The starting design is a 63-residue helical minibinder that lays its third helix across a patch made mostly of loops on a bacterial thioredoxin-like fold domain-containing protein.

Target: MIDMLFITVPNCAQCAKAKHVIEKVQPDFPELKVEYIDVTVHPEILQQYRVLSAPGIVLNGKLEYTGGLEEDAFRERLRQLSGA

Starting design: SPEETKAALIEGGEELLNNPEDQKVIVKVAARLKKFEATRDMDPGNIIVLAYRHALAKRRADS

The predicted pose of the binder on its target:
């Protein structure tokens, strides 16, 4: 199982682009579970994971990406997390 | 000045913390912070993250 936290803020172009990447990739990884965390609802999340730029991408409790998400890198990382 | 930018980030972040879902506040805070040299060219989403972080850090220092 791969647990993802997608930490987002309003008025964020990179957050919108990253969301589209997640939506495109998620059907290929049924073990991926995504939780969307809006900073306006949970601002303490920024200090919890030390997020410096939106979006923040947490995979299995580890902050992996900030400021954007690239499809090829994301797919490769999900393959690694799925494999033994 | 750096001091004025930091004060504006704290003030903007406090405003955001008190009005977390108010889009008008979010837009106004981002616009106000773009008048400072240090934040002028930043994406609005990143300005908002920065303001939240400064206000949260300030609250932790005061507790």
């Amino acid at each position: 199982m791969i647990d993802m936290l997608f930490i987002t803020v309003p008025n964020c172009a990179q957050c919108a682009k990253a969301k589209h990447v997640i939506e495109k990739v998620q059907p290929d990884f049924p073990e991926l579970k995504v939780e969307y965390i809006d900073v306006t609802v949970h601002p303490e999340i920024l200090q919890q994971y030390r997020v410096l730029s939106a979006p923040g991408i947490v995979l299995n409790g580890k902050l992996e990406y900030t400021g954007g998400l690239e499809e090829d890198a994301f797919r490769e990382r999900l393959r690694q997390l799925s494999g033994a | 000045s750096p001091e004025e930018t930091k004060a504006a980030l704290i003030e903007g972040g406090e405003e955001l913390l008190n009005n977390p879902e108010d889009q008008k506040v979010i837009v106004k805070v981002a616009a106000r912070l773009k008048k400072f040299e240090a934040t002028r060219d930043m994406d609005p989403g990143n300005i908002i993250v920065l303001a939240y972080r400064h206000a949260l850090a300030k609250r932790r220092a005061d507790s």

The binder's Val49, Tyr52, Arg53 and Leu56 cover a largely hydrophobic surface that includes target Val39, Pro43, Leu46 and Leu52. Its Pro20, Gly45 and Asn46 hydrogen-bond to target Thr40, Asn11 and Ala54, respectively. All structures and effects on binding described here are computed, not measured.

Round 1 combines Val27→Tyr, where the valine grazes target Asn11, with Leu56→His, where the leucine rests on target Pro43 and Gln47. The variant is predicted to bind far more weakly and has no reliable placement. Added bulk at 27 or lost hydrophobic contact at 56 could be responsible.

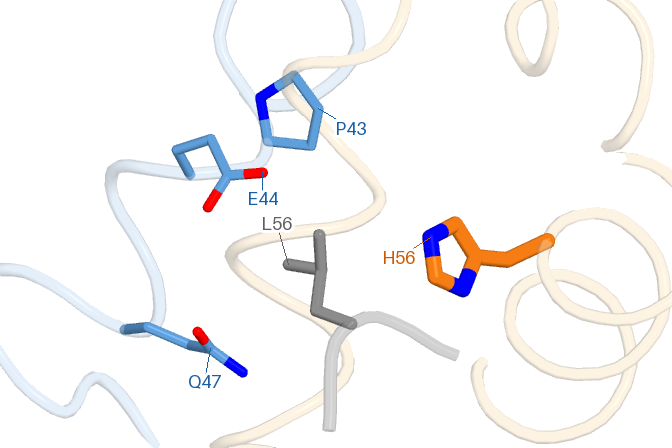
Leu56→His on the earlier pose near target Pro43, Glu44 and Gln47, with the old side chain gray, the new one orange and target residues blue. Throughout, dashed lines are the polar contacts of just the one model drawn; the discussion ignores those that don't recur across predictions.

Round 2 makes two loop mutations, Glu21→Gln and Asp43→Tyr. The glutamate brushes target Thr40 and Val41, and the aspartate skims target Asn11, Cys12 and Ala13. Predicted binding hardly changes. Gln21 settles against the same neighbors and Tyr43 reaches target Gln14, apparently to little net benefit.

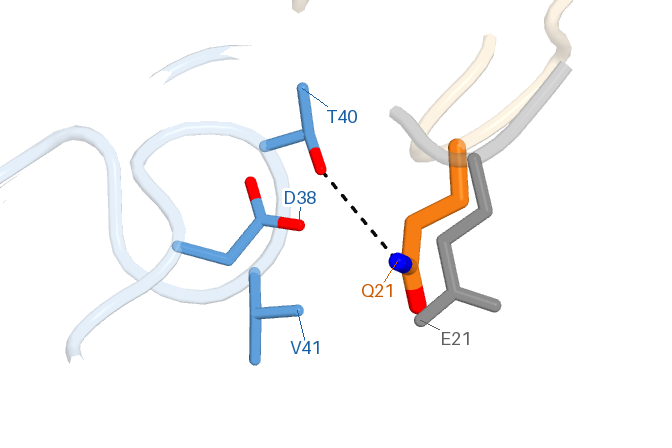
Glu21→Gln beside target Asp38, Thr40 and Val41.

In round 3, Asp43→Asn neutralizes that lightly engaged aspartate, while Tyr52→Met replaces the ring lying on target Val39, Pro43 and Leu46. The pair is predicted to bind much more weakly, with no convincing pose. Losing the ring's broad contact is a plausible cause, though neither mutation is tested alone.

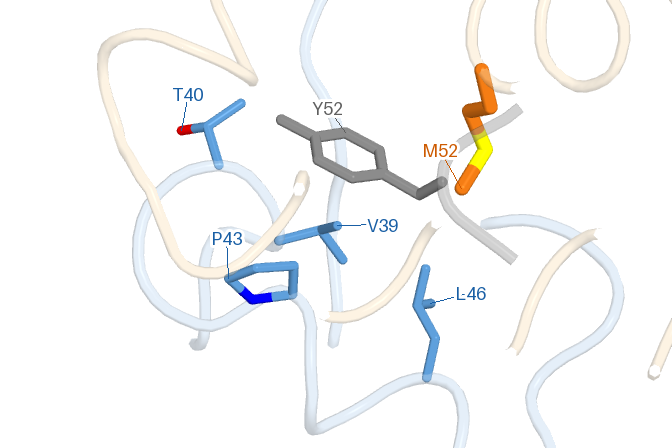
Tyr52→Met on the earlier pose, with target Val39, Thr40, Pro43 and Leu46.

Round 4 tries Glu21→Gly, removing the loop side chain that brushes target Thr40 and Val41. This variant is predicted to bind more tightly and becomes the working design. Gly21 makes a main-chain hydrogen bond to the backbone of target Thr40, probably because glycine allows a conformation that other residues resist. Binder Ile26 also moves from target Pro10 to Thr40, while helix 3 gives up some packing.

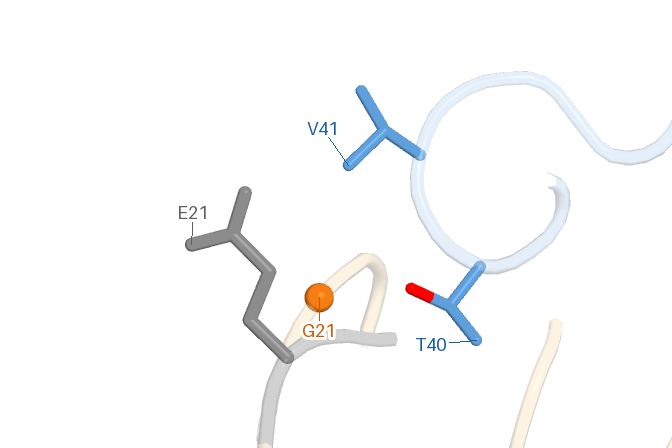
Glu21→Gly beside target Thr40 and Val41.

Round 5 changes helix 3 with Tyr52→His and Arg60→Glu. The tyrosine covers target Val39, Thr40, Pro43 and Leu46, whereas the arginine just reaches target Gln47. Tighter binding is predicted, and both mutations are kept. His52 retains those contacts except Pro43, and Glu60 hydrogen-bonds to target Gln47. The gain cannot be assigned to either, and it comes despite binder Arg53 approaching the similarly charged target Arg50.

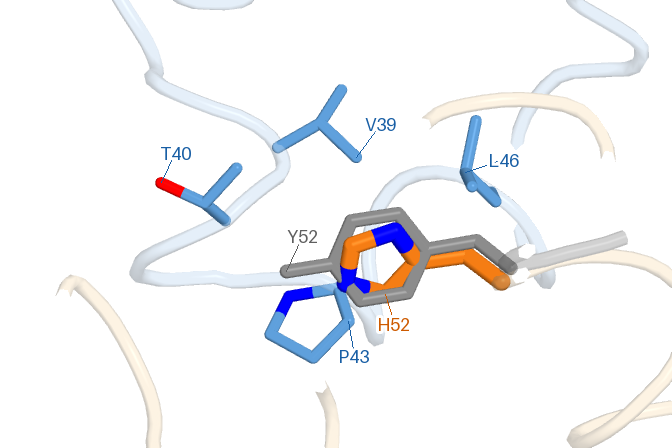
Tyr52→His among target Val39, Thr40, Pro43 and Leu46.

Round 6 pairs Leu17→Tyr, at helix 1's contact with target Pro43, and Glu60→Leu, at the hydrogen bond to target Gln47. The result is predicted to bind more weakly. Tyr17 still meets the proline, but Leu60 finds no lasting partner. The cost could lie in the bulkier ring or in placing leucine at a polar edge.

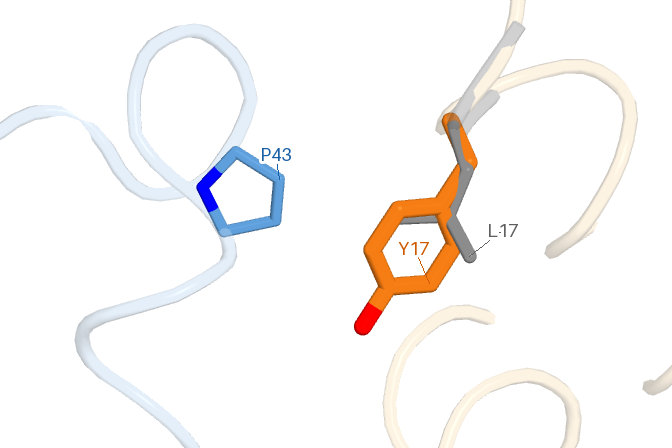
Leu17→Tyr against target Pro43.

Round 7 makes Lys28→Arg in helix 2, where the lysine has no sustained contact with the target. Binding is predicted to stay about the same. The arginine also stays clear and keeps the positive charge, so the target presumably sees little difference.

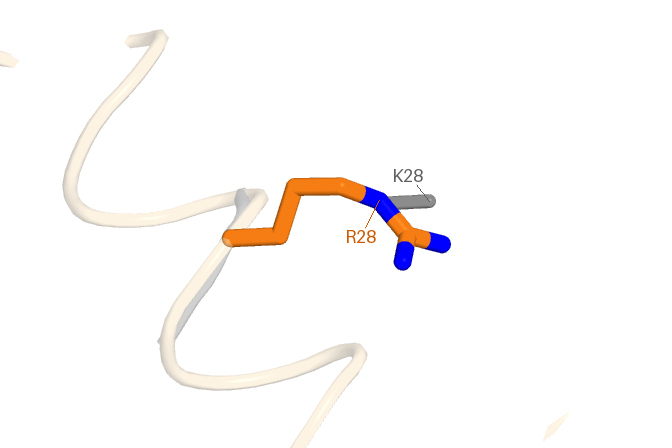
Lys28→Arg, with no target residue near enough to draw.

Round 8 brings Gly45→Leu and Leu56→Asn. The glycine bonds to the backbone of target Asn11, and the leucine leans on target Gln47. Much weaker binding is predicted, and the pose becomes uncertain. A side chain at 45 probably obstructs the close approach of the backbones, although the shorter, polar Asn56 may contribute.

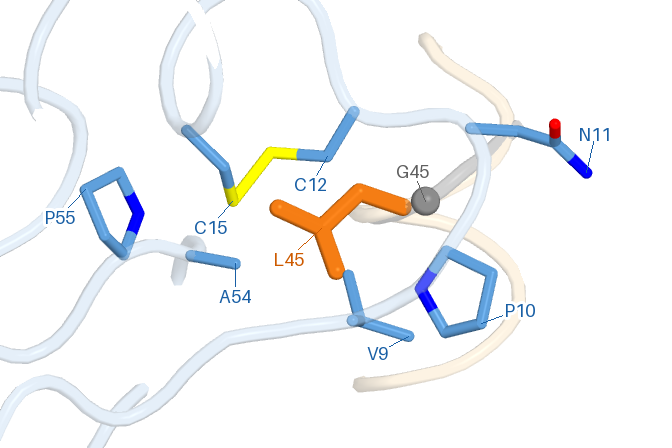
Gly45→Leu on the earlier pose, near target Val9, Pro10, Asn11, Cys12 and Ala54.

In round 9, Val49→His replaces a side chain now touching target Val9, and Glu60→Gly removes the partner of target Gln47. This variant is predicted to bind far more weakly and cannot be placed with confidence. Histidine may suit the hydrophobic surroundings poorly, and glycine may loosen the end of the helix.

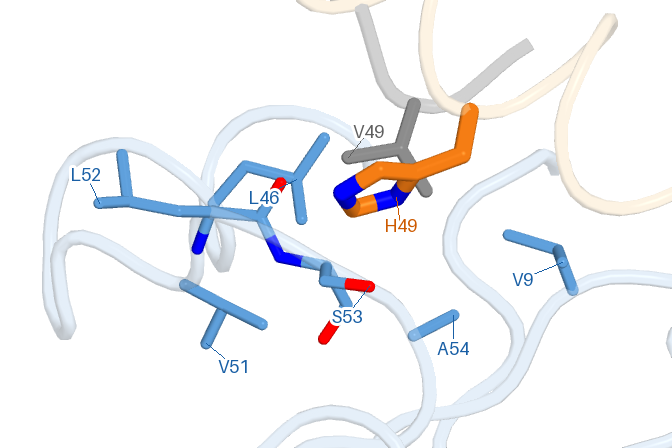
Val49→His among target Val9, Leu46, Val51, Leu52, Ser53 and Ala54.

Round 10 combines Ile26→Ala and Val49→Ile, at residues touching target Thr40 and Val9, respectively. The prediction is essentially unchanged. Ile49 keeps target Val9 and adds Leu46 and the stretch from Val51 to Ala54. However, Ala26 loses contact, binder Gly45 loses its hydrogen bond and binder Ile48 leaves target Val9, so gains and losses may cancel.

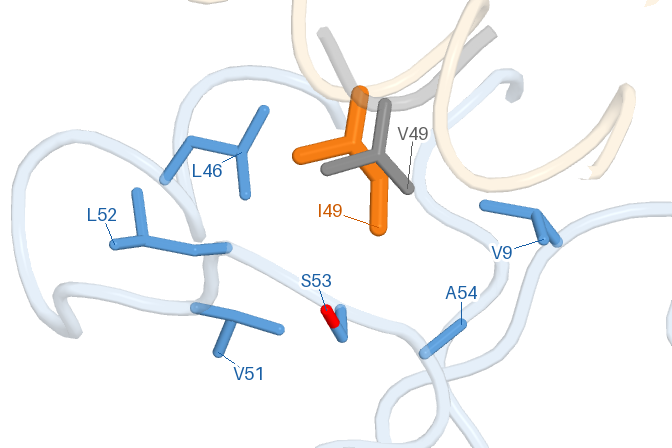
Val49→Ile with target Val9, Leu46 and Val51 through Ala54.

Round 11 puts Val49→Ile together with Leu56→His, changing the contacts with target Val9 and Gln47. The combination is predicted to bind more weakly. Ile49 again reaches more of the target, and His56 keeps Gln47 while bonding to the backbone of target Pro43. Yet the same binder Gly45 and Ile48 contacts disappear, suggesting that isoleucine props that end of the helix away. His56 may add a cost of its own.

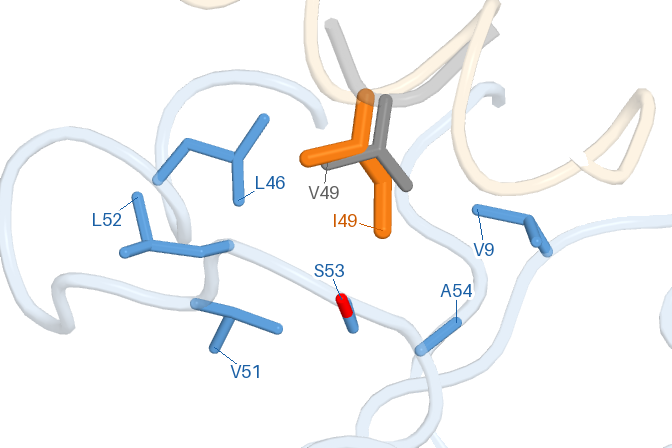
Val49→Ile in the His56 variant, with target Val9, Leu46 and Val51 through Ala54.

Round 12 tests Val27→Asp in helix 2, where the valine now has no persistent target contact. Predicted binding is far weaker. Asp27 finds no partner either, the binder shifts, and its Val49 comes off target Val9. An unpaired carboxylate may be costly here, but the contacts do not explain the shift.

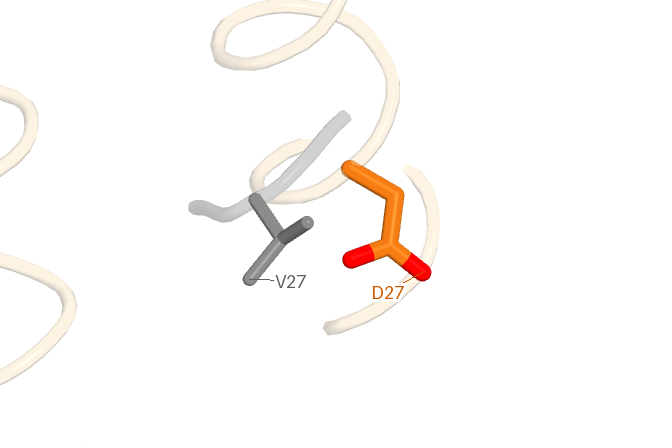
Val27→Asp with the old binder laid onto the new pose and no target residue close enough to draw.

In round 13, Glu60→Ala removes the side chain that hydrogen-bonds to target Gln47. The variant is predicted to bind about as tightly as the working design, which keeps Glu60. Ala60 makes no lasting contact, so the bond seems dispensable. Round 5's gain therefore more likely came from introducing His52 or removing Arg60.

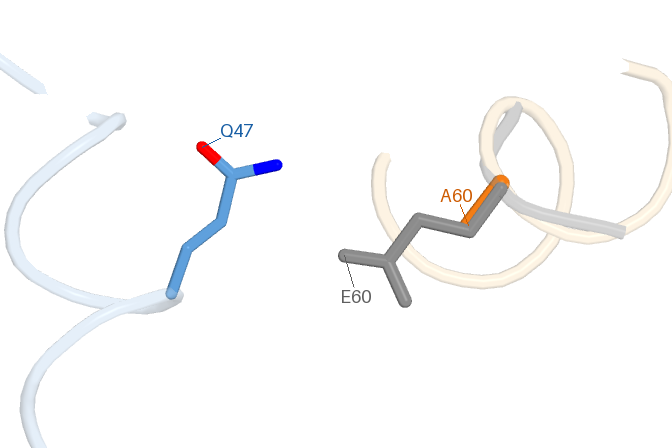
Glu60→Ala near target Gln47.

Round 14 makes Val49→Glu at the contact with target Val9. It is predicted to bind much more weakly, and no dependable pose emerges. The likely problem is burying a charge among hydrophobic target side chains, which fits the better tolerance of isoleucine here.

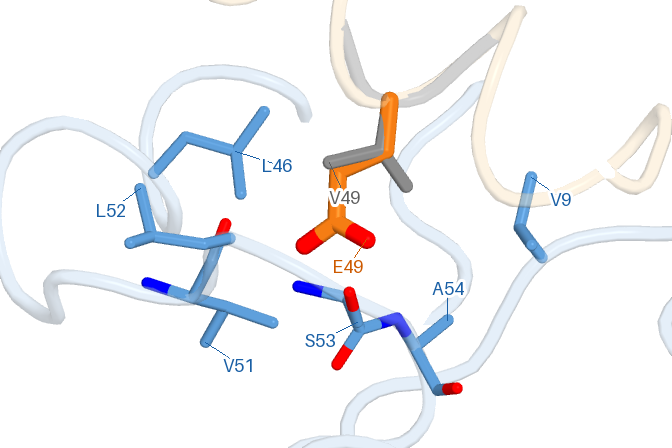
Val49→Glu on the earlier pose, with target Val9, Leu46 and Val51 through Ala54.

Round 15 couples Gln23→Ile with His52→Gly. The glutamine grazes target Pro10, and the histidine sits on target Val39, Thr40 and Leu46. Far weaker binding is predicted, without a trustworthy pose. Glycine removes the packing side chain and tends to destabilize helices, making it the likelier cause, though Ile23 cannot be excluded.

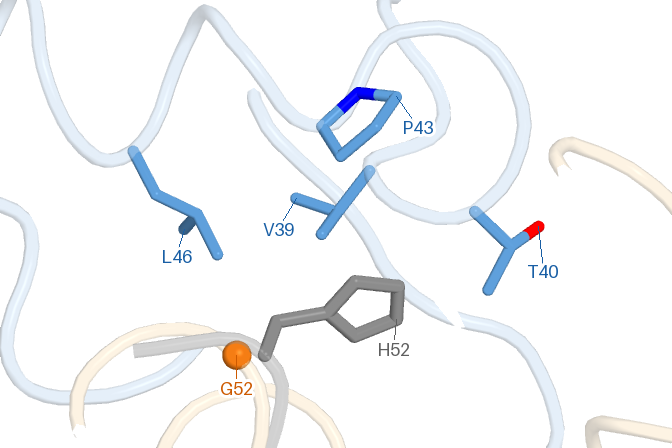
His52→Gly beside target Val39, Thr40, Pro43 and Leu46.

Round 16 combines Val27→Asp, at a valine out of steady contact, with His52→Leu, over target Val39, Thr40 and Leu46. The pair is predicted to bind more tightly and becomes the working design. Binder Leu52 keeps the histidine's partners, and Asp27 now hydrogen-bonds to target Asn11. Binder Asp43 gains a bond to the backbone of target Ala13, while binder Asn46 and Leu56 add packing against target Ala54 and Pro43. Only the leucine distinguishes this variant from round 12, so it may seat the helix in a way that gives Asp27 a partner.

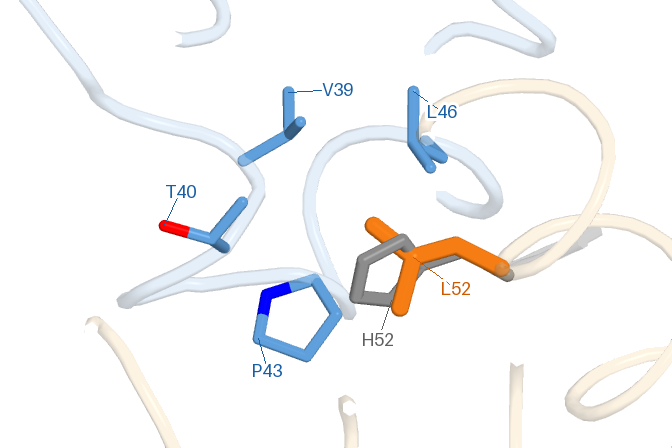
His52→Leu against target Val39, Thr40, Pro43 and Leu46.

Round 17 tries Gly21→Gln at the backbone hydrogen bond to target Thr40. The variant is predicted to bind far more weakly. Gln21 touches target Val41, but the backbone bond is gone, as are the new contacts of binder Asp43 and Asn46. As in round 4, glycine appears to let this loop fit closely.

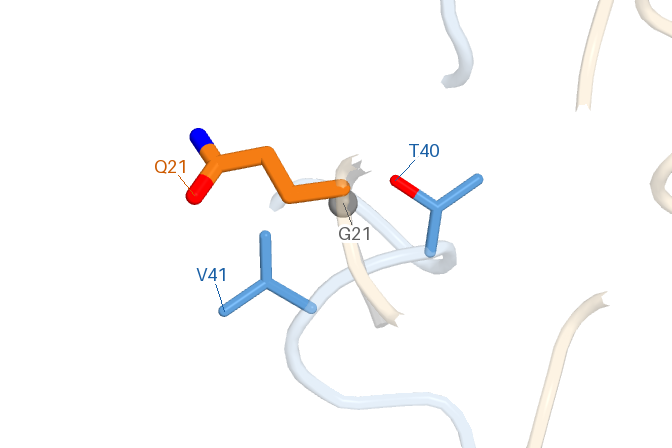
Gly21→Gln beside target Thr40 and Val41.

The best design is that of round 16, carrying Glu21→Gly, Val27→Asp, Tyr52→Leu and Arg60→Glu relative to the start. It is predicted to bind far more tightly than the starting design, with a confidently modelled interface.

Final design: SPEETKAALIEGGEELLNNPGDQKVIDKVAARLKKFEATRDMDPGNIIVLALRHALAKREADS

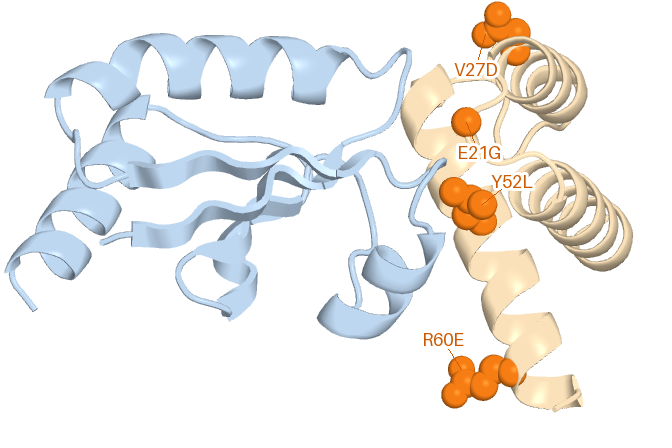
The final complex, with the target pale blue, the binder pale orange and side chains that differ from the start as orange spheres.

Against this target, the predictions favor a helix with a compact hydrophobic face: binder Ile48 and Val49 on target Val9, binder Leu52 on target Val39, Thr40 and Leu46, and binder Leu56 on target Pro43, Leu46 and Gln47. Around that face they favor close backbone contacts, with binder Gly21 and Gly45 bonding to target Thr40 and Asn11, and binder Asn46 to the main chain of target Ala54. Binder Asp27 is accommodated alongside leucine at 52, but not histidine, and position 60 seems not to need its hydrogen bond.

The predictions argue most clearly against glutamate at binder position 49 and glutamate or glutamine at 21. Paired mutations also suggest avoiding bulk at 45, histidine at 49, glycine at 52 and polar residues at 56.